The starting design is an antibody Fv that rests its heavy-chain loops across helices and loops of a PadR family transcriptional regulator from Cyanophyceae, with two light-chain loops alongside.

Target: MALSHAILAAINDCPCSGYDLAKRFDGSVGFFWNATHQQIYRELTKLEEQSQLDARLVQQEHRPDKKIYTLTSKGEETLRSWIE

Starting design: VH: QVQLLESGGKLVKPGGSLRLSCAASGFTDNEAPMIWIRQAPGKGLEWISYIGMLGGNKIYADSLMGRFTISRDNAKNSLYLQMNSLRTEDTAVYYCARSEPIYLPGGGIYDAYAHWGQGTLVTVSS VL: DIVMTQSPLSLPVTPGEPASISCRSSQSLVDSAGYNELEWYLQKPGQSPQLLIYLASRRFSGVPDRFSGSGSGTDFTLKISRVEAEDAGVYYCMQNYDSHYTFGGGTKVEIK

This is the structural model for those sequences.
């Protein structure tokens, strides 16, 4: 299973920020992805450019704005076709 | 006033084991990626291990051949390196380093390794 | 692993003169967002490394503006416009693209 598919599956389960996603991947017992925090952000950017994810900027008080990722219909189709 | 402080380096015989510690203080968060780097006497820098924010994701240089284990305890703001089956070529100063997150346009983050400890010397000799 | 090659190995410099250090990677360091994921460090005698430049060209906080980084893809340069005595030490480039981080072999800058 590629990192891209793991990201799509995780966001399909729960839309979240890149920080929250990296934290979820790092917190999972027995998780086997040898991906740095930075590599996860890089893949999110790639998936957004491919229109498989949408991102919405959310303003925060006294903190940098964060992106919240959700699947597009294209991203849902990619995930579905992988499962088949 | 952020600080990283390595400890535990000493003289050990080949085949021995040693545990290094890195204490972090002054950081406003406890959840940044950290790495170990070593420098043999008169040589350059060599990355040896990475650990993610919560300690689940661990990556090692192939040259270690599974002999070292990285871990962290965020409640104690501490990073560890367990070194087993030590060899003379493991003789080096061992540094810990911590990411400084750089926030990019569009919400991206780049991890710059801006924070380093002073290093602790491990000598492996018979 | 990505091989990082630095030149020169040793660079004697007269104070006040410019210095230029080259770093070459065995593959492109450009990420999907277009950033060159390369860092420059200075290790002064008896000290731990300190970050000078990240993303190939951006100075880290507190780094004097006489230090500048440039380059893209596989070829990168660190320049010091007017070398000062405190700039002596070994300079390293590091790729921050692959999970197996690698450093260049170092360039020793000596003040004549």
């Amino acid at each position: 299973m590629a990192l891209s598919h793991a990201i799509l599956a995780a966001i399909n389960d729960c839309p979240c920020s890149g920080y929250d996603l990296a934290k979820r991947f790092d917190g999972s017992v027995g998780f086997f992805w040898n991906a740095t925090h930075q590599q996860i952000y890089r893949e999110l950017t790639k998936l957004e450019e491919q229109s498989q994810l949408d991102a919405r900027l959310v303003q925060q008080e006294h903190r940098p704005d964060k992106k919240i990722y959700t699947l597009t219909s294209k991203g849902e189709e990619t995930l579905r076709s992988w499962i088949e | 006033q952020v600080q990283l402080l390595e400890s535990g380096g000493k003289l050990v015989k080949p085949g021995g084991s040693l545990r290094l510690s890195c204490a972090a203080s002054g950081f406003t968060d406890n959840e940044a990626p950290m790495i170990w780097i070593r420098q043999a006497p008169g040589k350059g820098l060599e990355w040896i291990s990475y650990i993610g924010m919560l300690g689940g994701n661990k990556i090692y240089a192939d040259s270690l051949m599974g002999r070292f284990t990285i871990s962290r305890d965020n409640a104690k703001n501490s990073l560890y390196l367990q070194m087993n089956s030590l060899r003379t070529e493991d003789t080096a100063v061992y540094y810990c380093a911590r990411s400084e997150p750089i926030y990019l346009p569009g919400g991206g983050i780049y991890d710059a390794y801006a924070h380093w400890g002073q290093g602790t010397l491990v000598t492996v000799s018979s | 692993d990505i091989v990082m090659t630095q030149s020169p190995l040793s660079l004697p410099v007269t104070p006040g003169e410019p210095a230029s250090i080259s770093c070459r990677s065995s593959q492109s360091l450009v990420d999907s967002a277009g950033y060159n994921e390369l860092e420059w460090y200075l290790q002064k005698p008896g000290q731990s490394p300190q970050l000078l430049i990240y993303l190939a060209s951006r100075r880290f906080s507190g780094v004097p503006d006489r230090f500048s980084g440039s380059g893209s893809g596989t070829d990168f340069t660190l320049k010091i416009s007017r070398v000062e005595a405190e700039d002596a030490g070994v300079y390293y480039c590091m790729q921050n693209y692959d999970s197996h981080y690698t450093f260049g072999g170092g360039t020793k800058v000596e003040i004549k």

Binder residues carry H: or L: for the heavy or light chain and are numbered sequentially along each; target residues have no prefix. CDR-H2 hydrogen-bonds to Asp26, CDR-H3 reaches Tyr41 and Pro64, and the light chain meets Gln38 and Arg42. All structures and binding effects here are predicted, not measured.

## L:Ser99

What does L:S99H do where serine grazes Asn34, Thr36 and Gln39?

Predicted affinity falls, and the starting design stays. The variant cannot be placed reliably, so the cause is unclear.

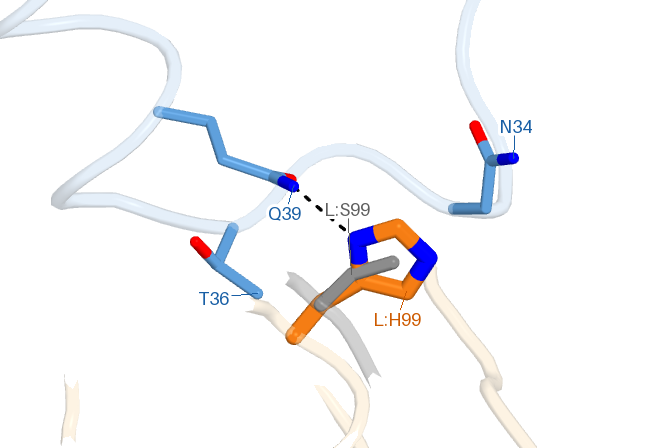
L:S99H, with the old side chain gray, the new one orange, and target Asn34, Thr36 and Gln39 blue. The close-ups each come from a single predicted structure, whose polar contacts are dashed; the description keeps to bonds found in a majority of the models.

## H:Asn57 and H:Tyr110

H:Asn57 hydrogen-bonds to Asp26 and Ala35, while H:Tyr110 lies against Gln38. What follows from H:N57T + H:Y110W?

Predicted affinity holds steady, and neither is kept. Threonine bonds to Asp26 and meets Asn34, and tryptophan still covers Gln38. Lost light-chain bonds to Gln38 may offset any gain.

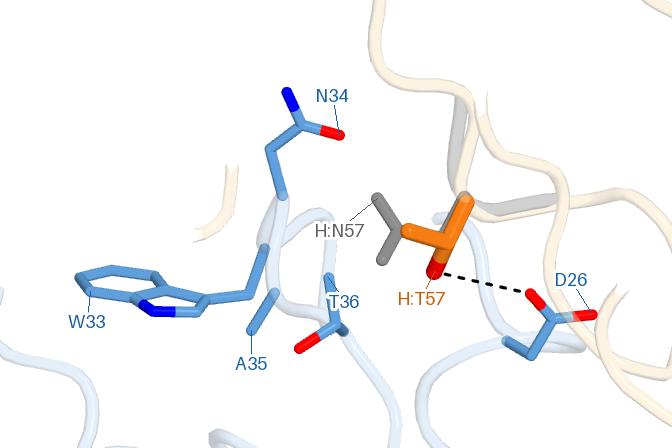
H:N57T with Asp26, Asn34 and Ala35.

## H:Gly56 and H:Ile109

How does H:G56Y + H:I109L fare, replacing a glycine bonded to Asp26 and an isoleucine against Tyr41?

Predicted affinity rises, making this the best design so far. Tyrosine rests on Asp26 and Gly27, though several backbone bonds to Asp26 disappear. Leucine reaches Gly18 and Tyr19 as well as Tyr41, perhaps filling this aromatic patch better, but neither substitution is tested alone.

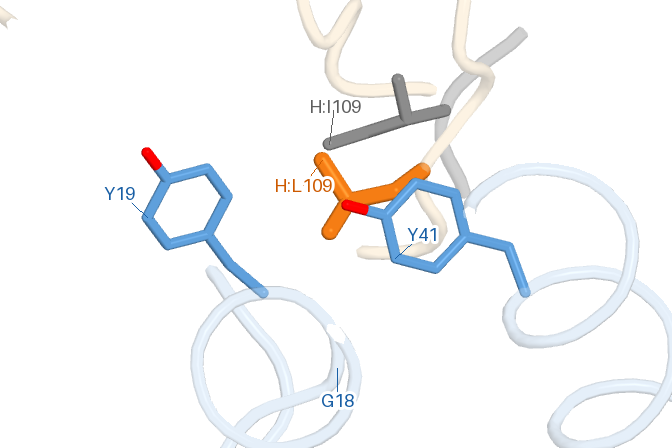
H:I109L with Gly18, Tyr19 and Tyr41.

## L:Tyr97

L:Tyr97 leans on Arg42 and bonds to it through the backbone. Does L:Y97F matter?

Predicted affinity is about the same, so tyrosine stays. Phenylalanine preserves both contacts, suggesting the hydroxyl contributes little.

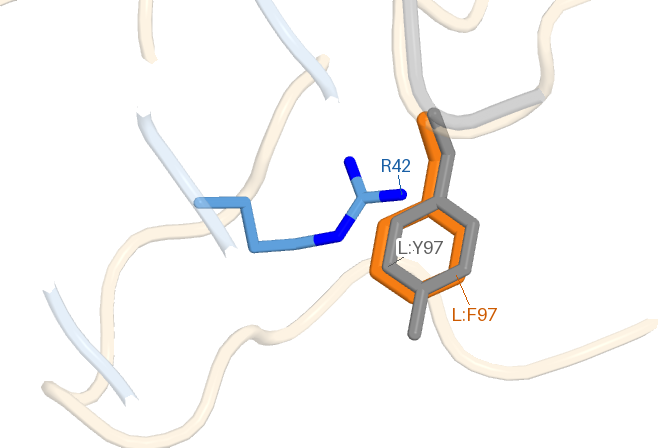
L:Y97F beside Arg42.

## H:Gly108

What happens with H:G108D, where glycine only brushes Lys67?

The variant rises in predicted affinity and is carried forward. Aspartate forms a salt bridge with Lys67, which apparently outweighs repulsion from nearby Glu48.

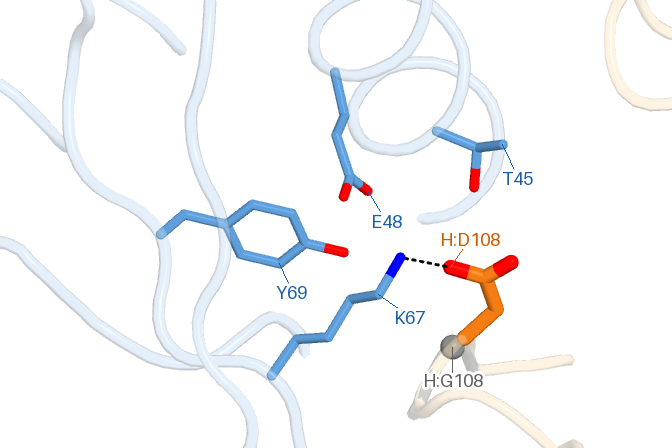
H:G108D with Thr45, Glu48 and Lys67.

## H:Asp108

And if H:D108L replaces that aspartate, paired with Lys67 near Glu48?

Predicted affinity falls sharply, and aspartate remains. Leucine only skims Thr45 and Lys67. Although similar in size, it cannot form the salt bridge, which likely explains the loss.

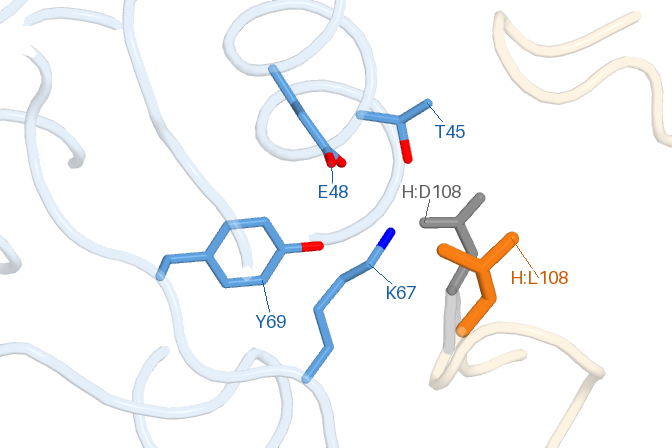
H:D108L with Thr45, Glu48 and Lys67.

## L:Glu37

L:Glu37 hydrogen-bonds to Gln38 and forms a salt bridge with Arg42. What does L:E37G bring?

It brings a rise in predicted affinity and is kept. Glycine hardly reaches Arg42, but L:Asp31 now makes a salt bridge to it and the L:Asn96 backbone a hydrogen bond. Removing glutamate may let the arginine settle among better-placed partners.

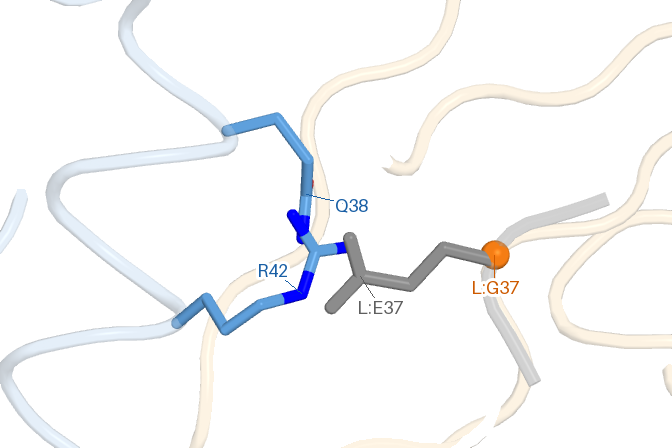
L:E37G with Gln38 and Arg42.

## H:Gly106

Does H:G106E make a difference where glycine lightly touches Leu57 and Lys67?

Predicted affinity barely moves, so glycine stays. Glutamate is just as peripheral, apparently too poorly placed to pair with the lysine.

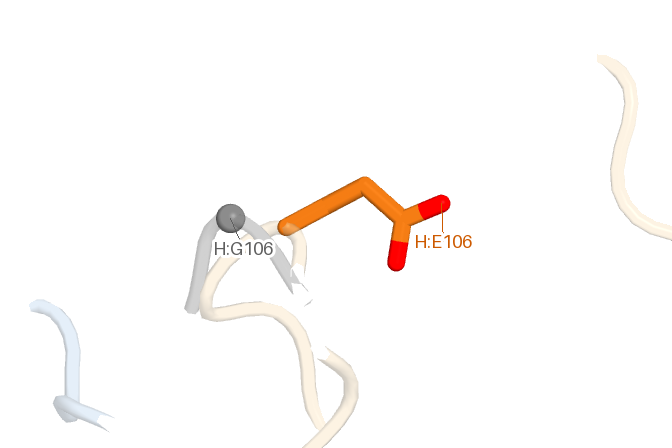
H:G106E, with no target residue near enough to draw.

## H:Tyr103

H:Tyr103 sits against Gln60, Arg63, Pro64 and Lys66. How does H:Y103F compare?

Predicted affinity falls, and tyrosine is retained. Phenylalanine touches the same residues, so the contacts do not explain the drop; the hydroxyl may suit these largely polar surroundings.

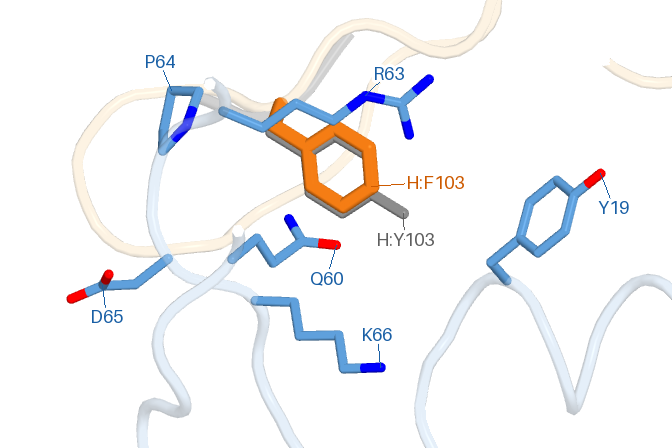
H:Y103F with Gln60, Arg63, Pro64 and Lys66.

## H:Asn57 and H:Gly107

H:Asn57 bonds to the Ala35 backbone, and H:Gly107 skirts Leu57 and Asp65 through Lys67. What comes of H:N57Y + H:G107T?

A large fall in predicted affinity leaves both behind. No dependable structure emerges, so crowding by either larger side chain is only a guess.

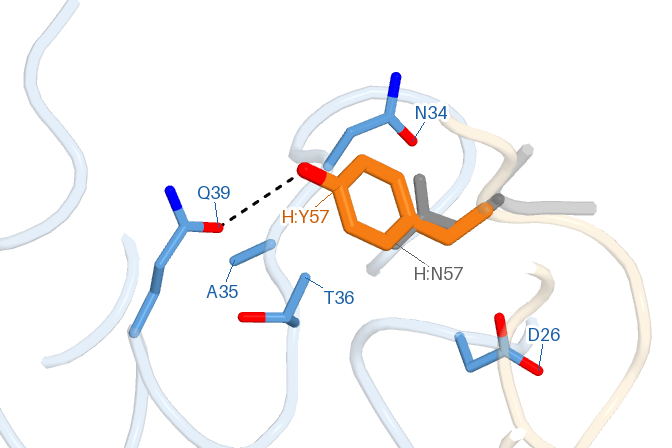
H:N57Y with Asp26, Asn34 and Ala35.

## H:Tyr56, H:Pro101 and L:Ser99

H:Tyr56 now contacts Gly27 and Ser28, H:Pro101 meets Tyr19, and L:Ser99 grazes Thr36 and Gln39. What about H:Y56G + H:P101I + L:S99H?

Predicted affinity rises, and all three join the best design so far. The restored glycine and H:Leu54 make backbone bonds to Asp26, isoleucine lies on Tyr19, and histidine remains marginal. Since L:S99H alone was unfavorable earlier, the heavy-chain changes may be responsible, though the background differs.

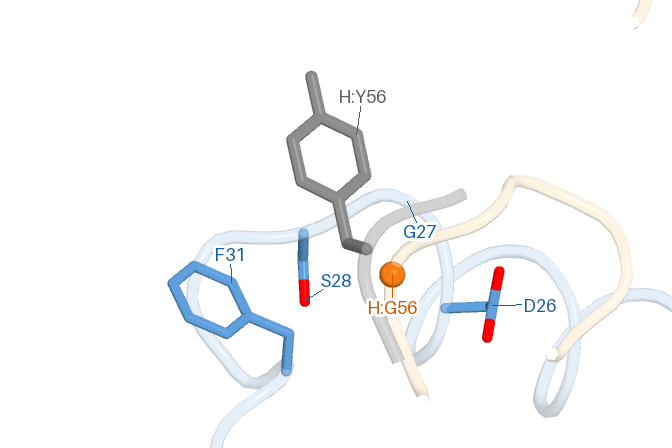
H:Y56G with Asp26, Gly27 and Ser28.

## L:Tyr97 again

With tyrosine still against Arg42, does L:Y97F behave differently now?

Predicted affinity again stays level, and tyrosine remains. The packing and backbone bond to Arg42 persist, neither apparently needing the hydroxyl.

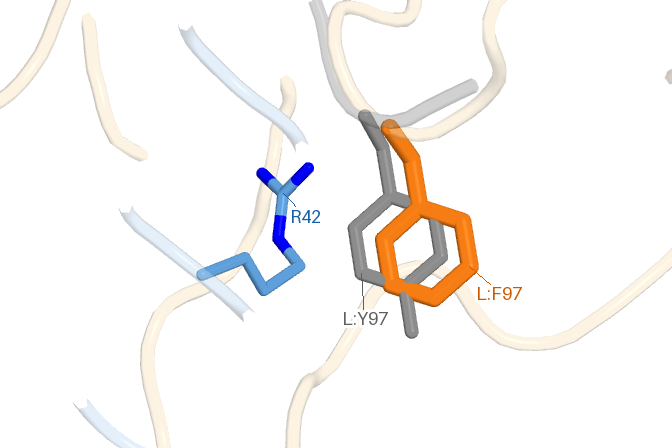
L:Y97F next to Arg42.

## H:Tyr50, H:Asn57 and H:Gly106

H:Tyr50 contacts Thr36 and bonds to His37; H:Asn57 bonds to Asp26, Trp33 and Ala35; H:Gly106 brushes Leu57 and Lys67. Where does H:Y50N + H:N57G + H:G106Y lead?

Predicted affinity falls steeply, and the variant is dropped. H:Asn50 has no lasting contact, H:Gly57 scarcely meets Asp26, and H:Tyr106 stays peripheral. The shortened side chains lose their bonds to the target backbone, a plausible but unisolated cause.

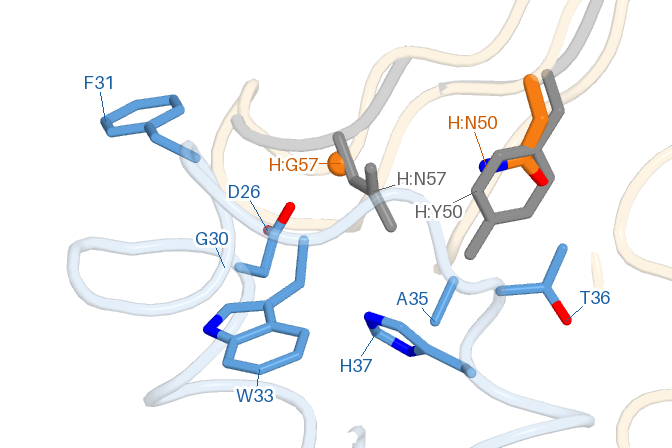
H:Y50N + H:N57G with Asp26, Trp33, Ala35, Thr36 and His37.

## H:Ser99, H:Gly106 and L:Asp98

H:Ser99 lacks a stable target contact, H:Gly106 skims Leu57 and Lys67, and L:Asp98 grazes Gln39. What does H:S99A + H:G106E + L:D98L do?

Together they raise predicted affinity and are kept. Their own contacts hardly change, while H:Asp111 gains packing against Tyr41 and L:Tyr97 loses it against Arg42. These shifts do not clearly explain the gain, and H:G106E alone was neutral earlier.

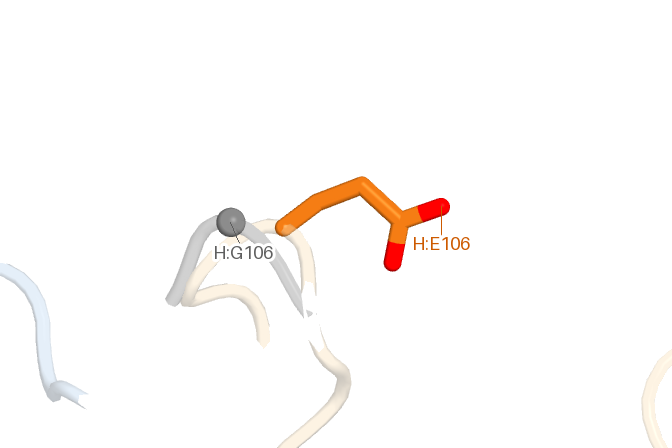
H:G106E, without any target residue in drawing range.

## H:Gly56, H:Tyr103 and H:Gly107

H:Gly56 bonds to Asp26, H:Tyr103 lies along the Pro64 loop, and H:Gly107 passes near Lys67. How does H:G56N + H:Y103H + H:G107P turn out?

There is a large fall in predicted affinity, and none is adopted. Asparagine still bonds to Asp26, but histidine retains only Pro64 and proline just brushes Thr45. A smaller ring and a stiffened loop could both contribute.

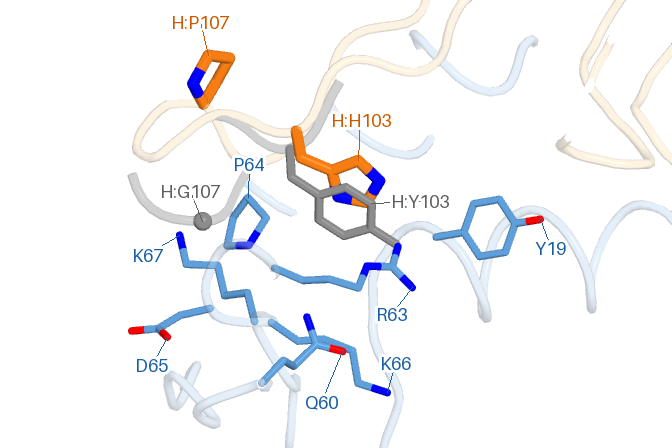
H:Y103H + H:G107P with Gln60, Arg63, Pro64, Lys66 and Lys67.

## H:Ile101, H:Asp108 and L:Ser32

H:Ile101 meets Tyr19, H:Asp108 touches Thr45 and pairs with Lys67, and L:Ser32 skirts Thr45, Lys46 and Glu49. What results from H:I101V + H:D108S + L:S32R?

Predicted affinity falls far below that of the best design so far, which stands. Valine keeps Tyr19 and arginine gains a salt bridge to Glu49, but serine gives up the one to Lys67. That loss is the likeliest cause, given H:D108L.

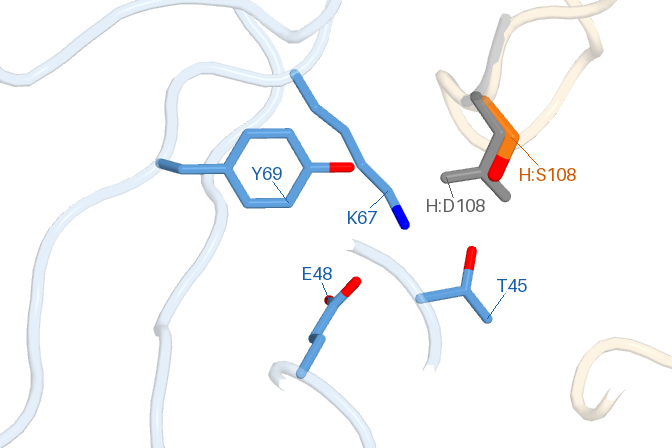
H:D108S with Thr45, Glu48 and Lys67.

## What does this target want from a binder?

The best design overall is the variant that adds H:S99A + H:G106E + L:D98L, with predicted affinity far above the start. It also carries H:P101I, H:G108D, H:I109L, L:E37G and L:S99H, and its interface is modelled with confidence.

Final design: VH: QVQLLESGGKLVKPGGSLRLSCAASGFTDNEAPMIWIRQAPGKGLEWISYIGMLGGNKIYADSLMGRFTISRDNAKNSLYLQMNSLRTEDTAVYYCARAEIIYLPEGDLYDAYAHWGQGTLVTVSS VL: DIVMTQSPLSLPVTPGEPASISCRSSQSLVDSAGYNGLEWYLQKPGQSPQLLIYLASRRFSGVPDRFSGSGSGTDFTLKISRVEAEDAGVYYCMQNYLHHYTFGGGTKVEIK

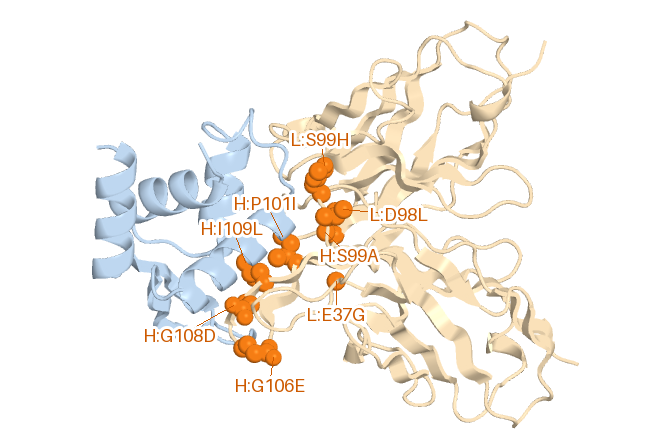
The final complex, with the target pale blue, the binder pale orange, and side chains that differ from the start as orange spheres.

In CDR-H3, the predictions favor a negative charge at H:108 facing Lys67, tyrosine at H:103 against the Pro64 loop, and aliphatic side chains at H:101 and H:109 on the patch around Tyr19 and Tyr41. In CDR-H2, they favor backbone bonds to Asp26, with H:Tyr50 and H:Asn57 reaching the target backbone. The aliphatic and CDR-H2 preferences rest on combined substitutions and are less certain. In the light chain, they favor glycine at L:37, with L:Asp31 pairing with Arg42.

They argue against removing the charge at H:108 or the hydroxyl at H:103 and, more tentatively, against shortening H:Tyr50 and H:Asn57 together or replacing H:Gly107.